# Shaping a minibinder for a bacterial peptidase A2 domain-containing protein

The target, a bacterial peptidase A2 domain-containing protein, posed a mixed chemical problem. Its site combined a strand edge offering backbone hydrogen bonds, a partly nonpolar helix and nearby charged side chains. A 63-residue minibinder had to complement them all at once. All structures and binding outcomes here were computed rather than measured.

Target: MGTFRYPIVLYSPDRSRSVAIEALVDTGATYTWVPAPVLQGLGHQPSFRQRLRLADGTVIERDGTEVVVEIDGARRTTIIIFGDPGSEALLGAVTLEQFSLAPDPIARRLVPVVALMAGNKAVESFGIRQKRRGESCGSSTCGAIRSPSRRPRCDGR

Starting binder: SRLRQIAVERDEDRGTVSYYFQNADGDALAITAELTPDGYAYPSEDEVEVRDLTPEEVEAILQ

Structure prediction before any mutation:
């Protein structure tokens, strides 16, 4: 069961068209669901099968795809599961996390949150430098913590 | 302007569901598909109808 509805924008695969729908905010749903006719009407096709565990423990499979979604002006690509015709659209936990949003059911809106990091060890590990067999690393360990990871054209643009 | 969902209509007699959208300029469309009897079959792409709506049709939907 969701708590409130919220507008989300779905883009066509080539992003030439979009529609805004009301999705029920439901953090109990891992993935976002959209009725198949809406996705198909925008031109989306199934891309993969996703295994899903229902509340009663049953495991089912549904078709899924990746869709550019816009919420409050921000755009992200997210997994959307093809839902039954006539079903509710659901805004799920994975999508909310990708947008760094949490529900405020009293105000009936989504609010920004800071994403929880896995601790500072990941950053310190880059600064400390992993030991390798053979030793004698060059001086590349100093100062260059994240330089090789930044490539704008490598991202899923 | 962006098309926004203005209504969803189930027609049990015809066994269909329709999703209606309109933008600020008044342009509107409908996406219509069959409801499946068992609830988990998808319509084929040829069975999803997309059509533009007239202003009269929009008025009827919004009342």
């Amino acid at each position: 069961m969701g708590t409130f509805r919220y507008p989300i924008v779905l883009y066509s695969p080539d992003r030439s068209r979009s529609v805004a729908i009301e999705a029920l905010v439901d953090t109990g749903a891992t993935y976002t669901w959209v009725p198949a006719p809406v996705l198909q009407g925008l031109g989306h096709q199934p891309s993969f099968r996703q295994r899903l565990r229902l509340a009663d423990g049953t495991v089912i499979e549904r078709d899924g795809t990746e869709v550019v979604v816009e919420i409050d002006g921000a755009r992200r690509t997210t997994i959307i599961i093809f839902g039954d015709p006539g079903s509710e659209a659901l805004l799920g936990a994975v999508t909310l996390e990708q947008f760094s949003l949490a529900p405020d059911p009293i105000a009936r809106r989504l609010v920004p949150v800071v994403a929880l990091m896995a601790g500072n060890k990941a950053v310190e590990s880059f600064g400390i430098r992993q030991k390798r067999r053979g030793e004698s690393c060059g001086s590349s360990t100093c100062g260059a913590i994240r330089s090789p990871s930044r490539r704008p054209r490598c991202d899923g643009r | 302007s962006r098309l926004r969902q203005i209504a969803v209509e189930r027609d049990e007699d015809r066994g269909t569901v329709s999703y209606y959208f309109q933008n600020a300029d008044g342009d509107a469309l409908a996406i219509t598909a069959e409801l499946t009897p068992d609830g988990y079959a998808y319509p084929s792409e040829d069975e999803v109808e997309v059509r533009d709506l007239t202003p009269e049709e929009v008025e009827a939907i919004l009342q």

Each mutant was compared with its parent, the best design up to that point. All replacements were in the binder, and target residues are marked as such.

## 1. Positions 2 and 5

With R to H at position 2 and Q to L at position 5, the mutant came out ahead in the prediction and became the parent. H2 kept contact with target V9 and S18 but gave up arginine's hydrogen bond to target Y11 and salt bridge with target E70. L5 preserved glutamine's contacts. These changes did not explain the gain.

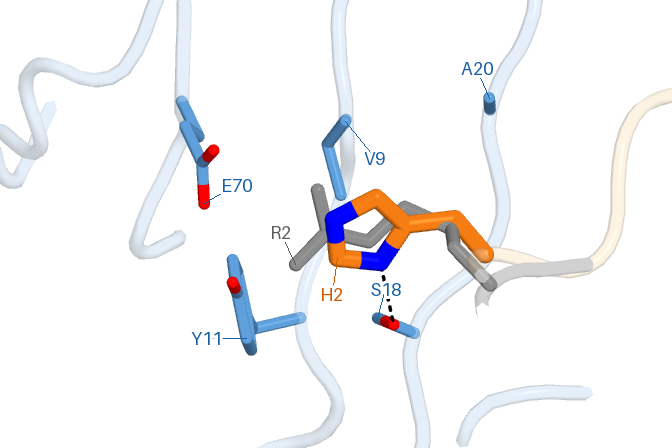
R to H at position 2 (old side chain gray, new orange) beside target V9, Y11, S18 and E70 (blue). The close-ups each come from a single predicted structure, whose polar contacts are dashed; the text follows the consensus of the predictions, so the two can differ.

## 2. Positions 48 and 50

Combining V to H at position 48 with V to L at position 50 was predicted to be very damaging. H48 added a hydrogen bond to the backbone of target Q40, but L50 largely lost valine's contact with target G41. The binder shifted and shed neighbouring hydrogen bonds, perhaps because larger side chains fitted poorly against the helix.

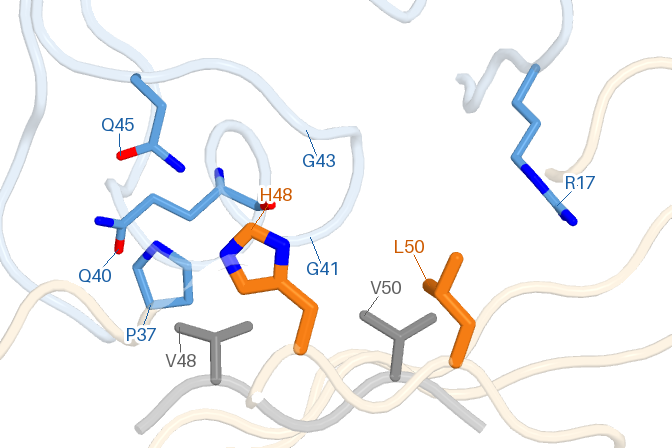
V to H at position 48 and V to L at position 50, near target Q40 and G41.

## 3. Positions 17 and 48

V to N at position 17 and V to F at position 48 made the mutant far less likely to bind, by the model. The valines had rested against target P85 and Q40, respectively. The mutant could not be placed reliably, so added polarity and bulk were only possible causes.

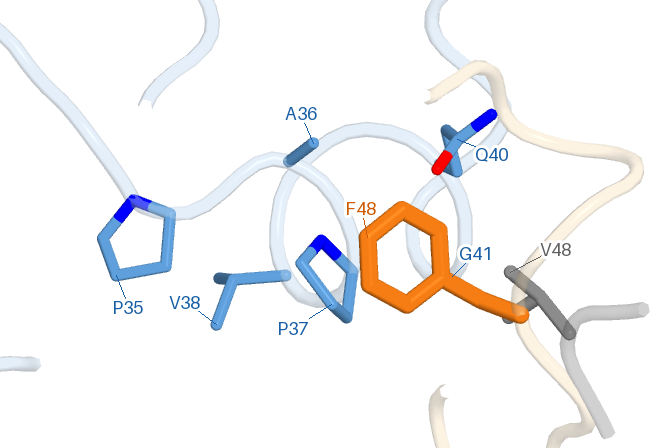
V to F at position 48, overlaid on the parent's pose near target P37 and Q40.

## 4. Positions 5, 41 and 45

A stronger binder was expected from L to Q at position 5, A to D at position 41 and E to S at position 45, and all were carried forward. Q5 kept leucine's contacts with target A20 and I21, D41 only grazed the target, and S45 lost glutamate's hydrogen bond to target Q45. Packing changed elsewhere, with binder Y42 reaching target Q40, but no single replacement could be credited.

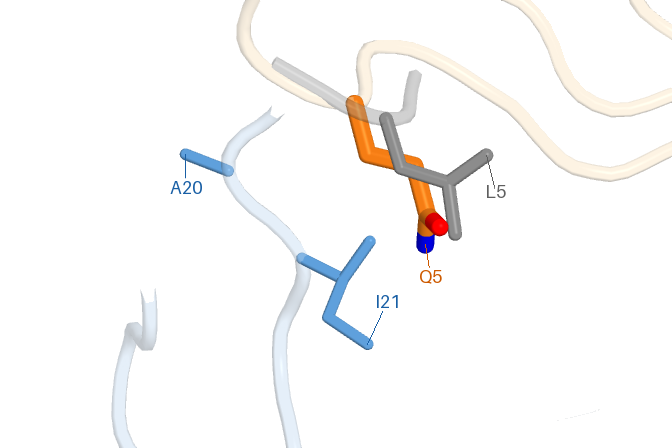
L to Q at position 5 beside target A20 and I21.

## 5. Positions 2, 5 and 40

H to F at position 2, Q to L at position 5 and Y to H at position 40 were together predicted to be harmful. Phenylalanine's ring could not supply histidine's hydrogen bond to target S18, and H40 lost tyrosine's packing against target R62. Either loss may have mattered.

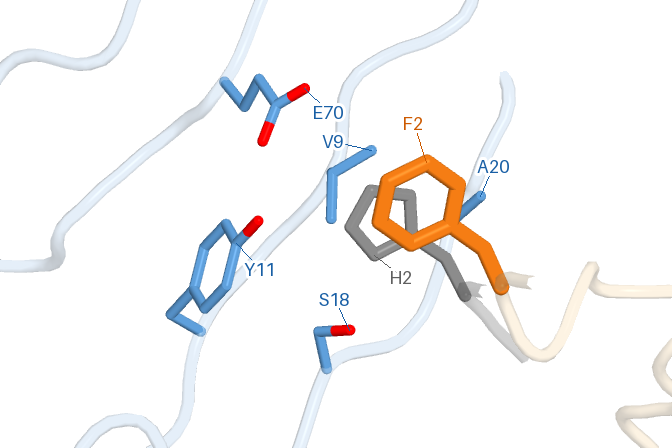
H to F at position 2 beside target V9 and S18.

## 6. Positions 19 and 35

The mutant with Y to P at position 19 and L to Q at position 35 fell far behind in the prediction. Y19 had covered target P35, P37 and V38 and hydrogen-bonded to the backbone of target G86. Proline retained almost none of this, and the binder moved. Lacking a backbone NH, proline may also have disturbed its own strand. Position 35 remained peripheral.

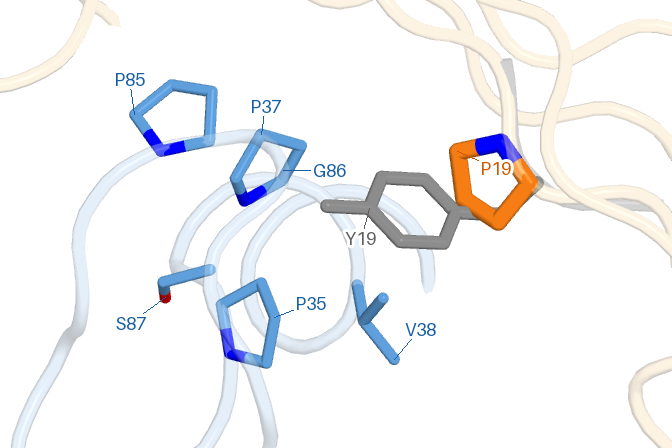
Y to P at position 19 near target P35, P37, V38 and G86.

## 7. Positions 3, 4 and 42

L to I at position 3, R to N at position 4 and Y to F at position 42 were expected to give a much weaker binder. I3 lost the backbone hydrogen bond to target S18, and N4 scarcely reached target A20, where arginine had packed. F42 retained much nonpolar contact but, without a hydroxyl, lost the hydrogen bond to target D63. Each could have contributed.

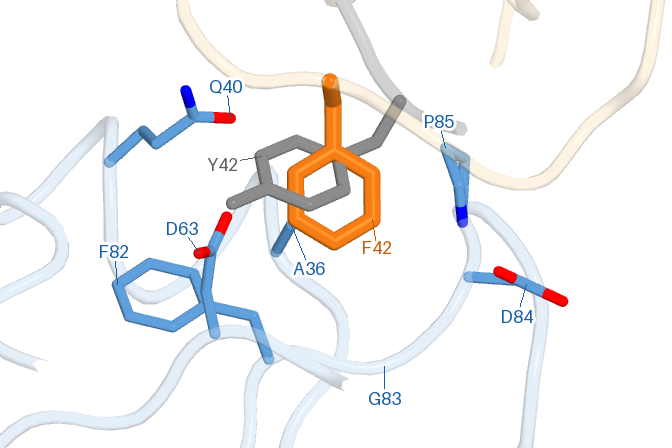
Y to F at position 42 among target A36, D63, F82 and P85.

## 8. Positions 4, 19 and 37

By the model, binding was far less likely after R to E at position 4, Y to K at position 19 and P to A at position 37. No dependable arrangement emerged. Binder P37 had made no lasting contact and R4 had touched target A20, so exchanging Y19's broadly packed ring for a flexible, charged chain seemed the likeliest cause.

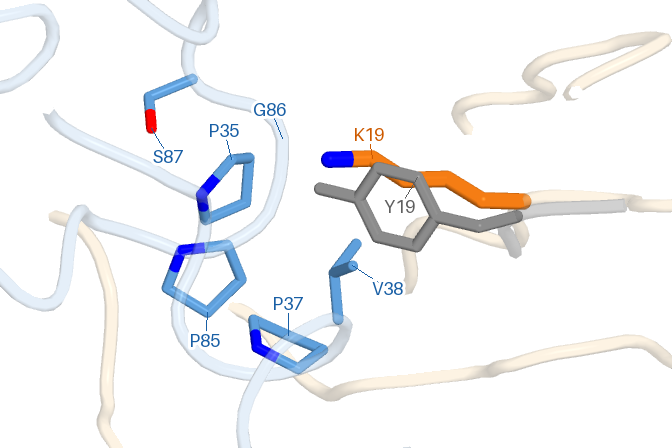
Y to K at position 19, overlaid on the parent's pose near target P35, P37 and V38.

## 9. Positions 2, 17 and 21

H to L at position 2, V to E at position 17 and F to L at position 21 were predicted to be severely harmful. The mutant's placement was uncertain. Plausibly, it suffered from losing histidine's hydrogen bond to target S18, putting charge beside target P85, or shrinking the side chain that covered target V19 and I21.

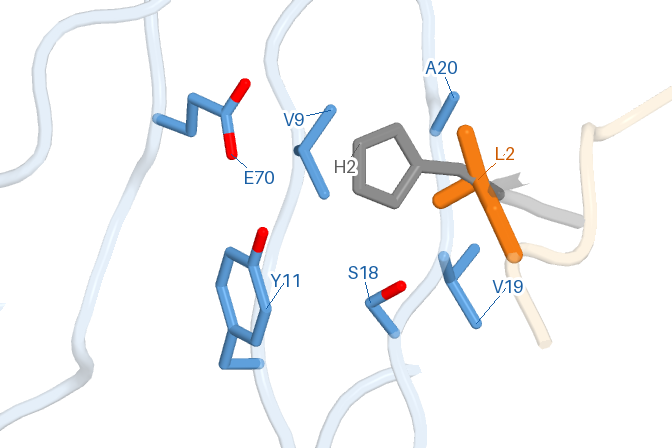
H to L at position 2 with target V9 and S18.

## 10. Positions 2 and 5

H to R at position 2 with Q to L at position 5 was predicted to be tolerated, about level with the parent, which was kept. Arginine regained its bonds to target Y11 and E70, and L5 matched glutamine's contacts, while binder L3 lost its backbone bond to target S18. The extra polar contacts brought no evident net benefit.

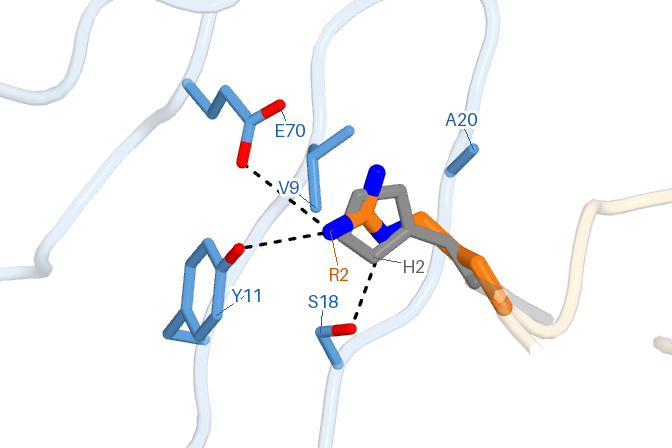
H to R at position 2 beside target Y11, S18 and E70.

## 11. Positions 37 and 39

With P to Y at position 37 and G to Y at position 39, the mutant came out behind in the prediction. Neither tyrosine found a lasting partner, and binder V17, T36 and Y42 each lost some packing. Rigid proline and flexible glycine often shape turns, so replacing them may have altered the loop.

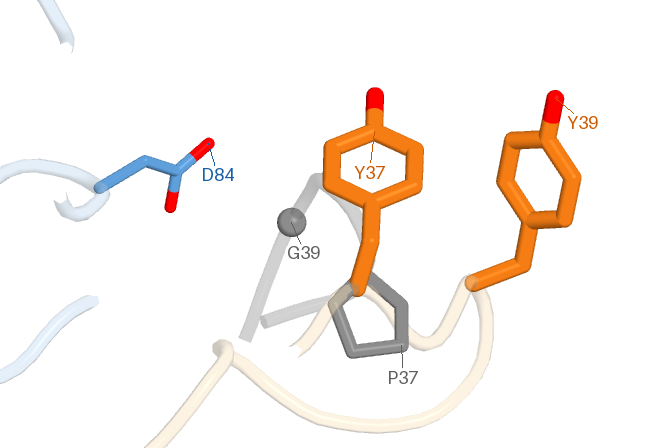
P to Y at position 37 and G to Y at position 39 with target D84, the parent overlaid on the mutant's pose.

## 12. Positions 2, 3 and 44

A much weaker binder was expected from H to S at position 2, L to Q at position 3 and S to N at position 44. S2 largely lost histidine's contacts with target V9 and S18. Q3 kept the backbone pairing but not leucine's packing against target V19, suggesting that pairing alone was insufficient. A new backbone hydrogen bond from N44 to target Q40 did not compensate.

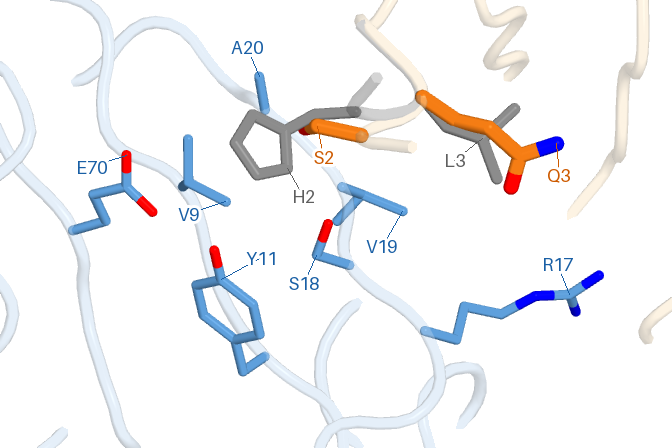
H to S at position 2 and L to Q at position 3, near target V9, S18 and V19.

## 13. Positions 29 and 36

L to I at position 29 and T to N at position 36 were predicted to be advantageous, giving a new parent. Neither new residue held a consistent contact, and threonine's packing against target P85 disappeared. The benefit may have been indirect: binder D41 now formed a salt bridge with target R62, although it also approached the like-charged target D84.

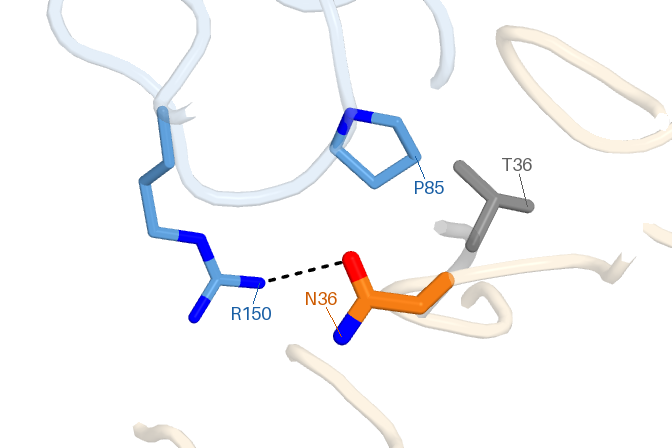
T to N at position 36 with target P85 and R150.

## 14. Positions 3 and 27

L to M at position 3 and D to E at position 27 left the mutant less likely to bind, by the model. Position 27 stayed out of the interface. M3, like Q3 earlier, preserved the backbone bonds but lost contact with target V19, suggesting that leucine's shape mattered beyond its hydrophobicity.

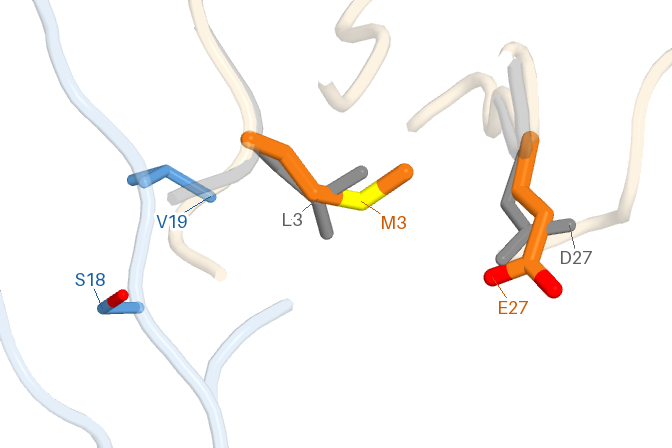
L to M at position 3 and D to E at position 27, with target S18 and V19.

## 15. Positions 29 and 45

I to M at position 29 and S to Y at position 45 were predicted to be harmful. M29 only brushed the target. Unlike serine, Y45 packed against target Q40, P46 and F82 and hydrogen-bonded to target D63. However, binder Y42 lost its own bond to that aspartate, and D41 its packing against target R62. The new contacts may have displaced better ones.

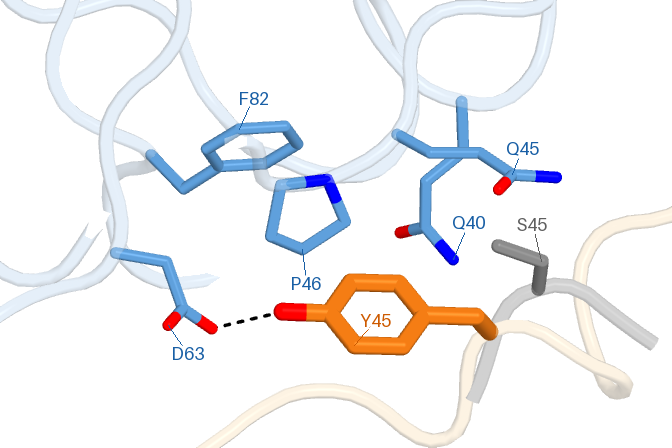
S to Y at position 45 among target Q40, P46, D63 and F82.

## 16. Positions 3, 21 and 48

L to F at position 3, F to W at position 21 and V to A at position 48 put the mutant far behind in the prediction. All kept their contacts, and W21 added a hydrogen bond to the backbone of target A20. Yet the binder shifted and D41 lost its salt bridge with target R62, possibly because the larger rings needed room.

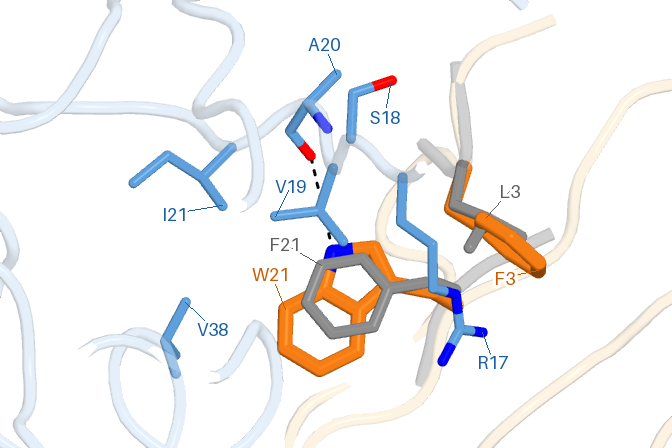
L to F at position 3 and F to W at position 21, near target V19, A20 and I21.

## What the target wanted

Mutant 13 was the best design and was expected to be a far stronger binder than the start. It carried H2, I29, N36, D41 and S45, with position 5 restored to Q.

Final binder: SHLRQIAVERDEDRGTVSYYFQNADGDAIAITAELNPDGYDYPSSDEVEVRDLTPEEVEAILQ

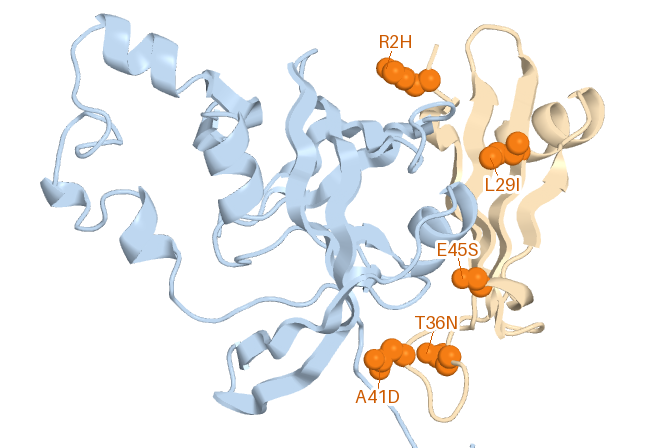
The final complex, with the target pale blue, the binder pale orange and side chains differing from the start as orange spheres.

The predictions favored a binder strand paired with target S18 and A20, with leucine at position 3 against target V19 and a hydrogen-bonding histidine or arginine at position 2. They favored aromatic Y19 and F21 over the nonpolar patch, supported by V17, I31, A33 and a compact V48. In the binder's loop, they favored Y42, with its hydroxyl on target D63, and an acidic D41 near target R62.

Because replacements came in groups, these individual preferences remained inferences. The predictions argued against removing Y19's ring, making position 17 polar, enlarging side chains at positions 48 and 50, and adding contacts at the expense of existing ones.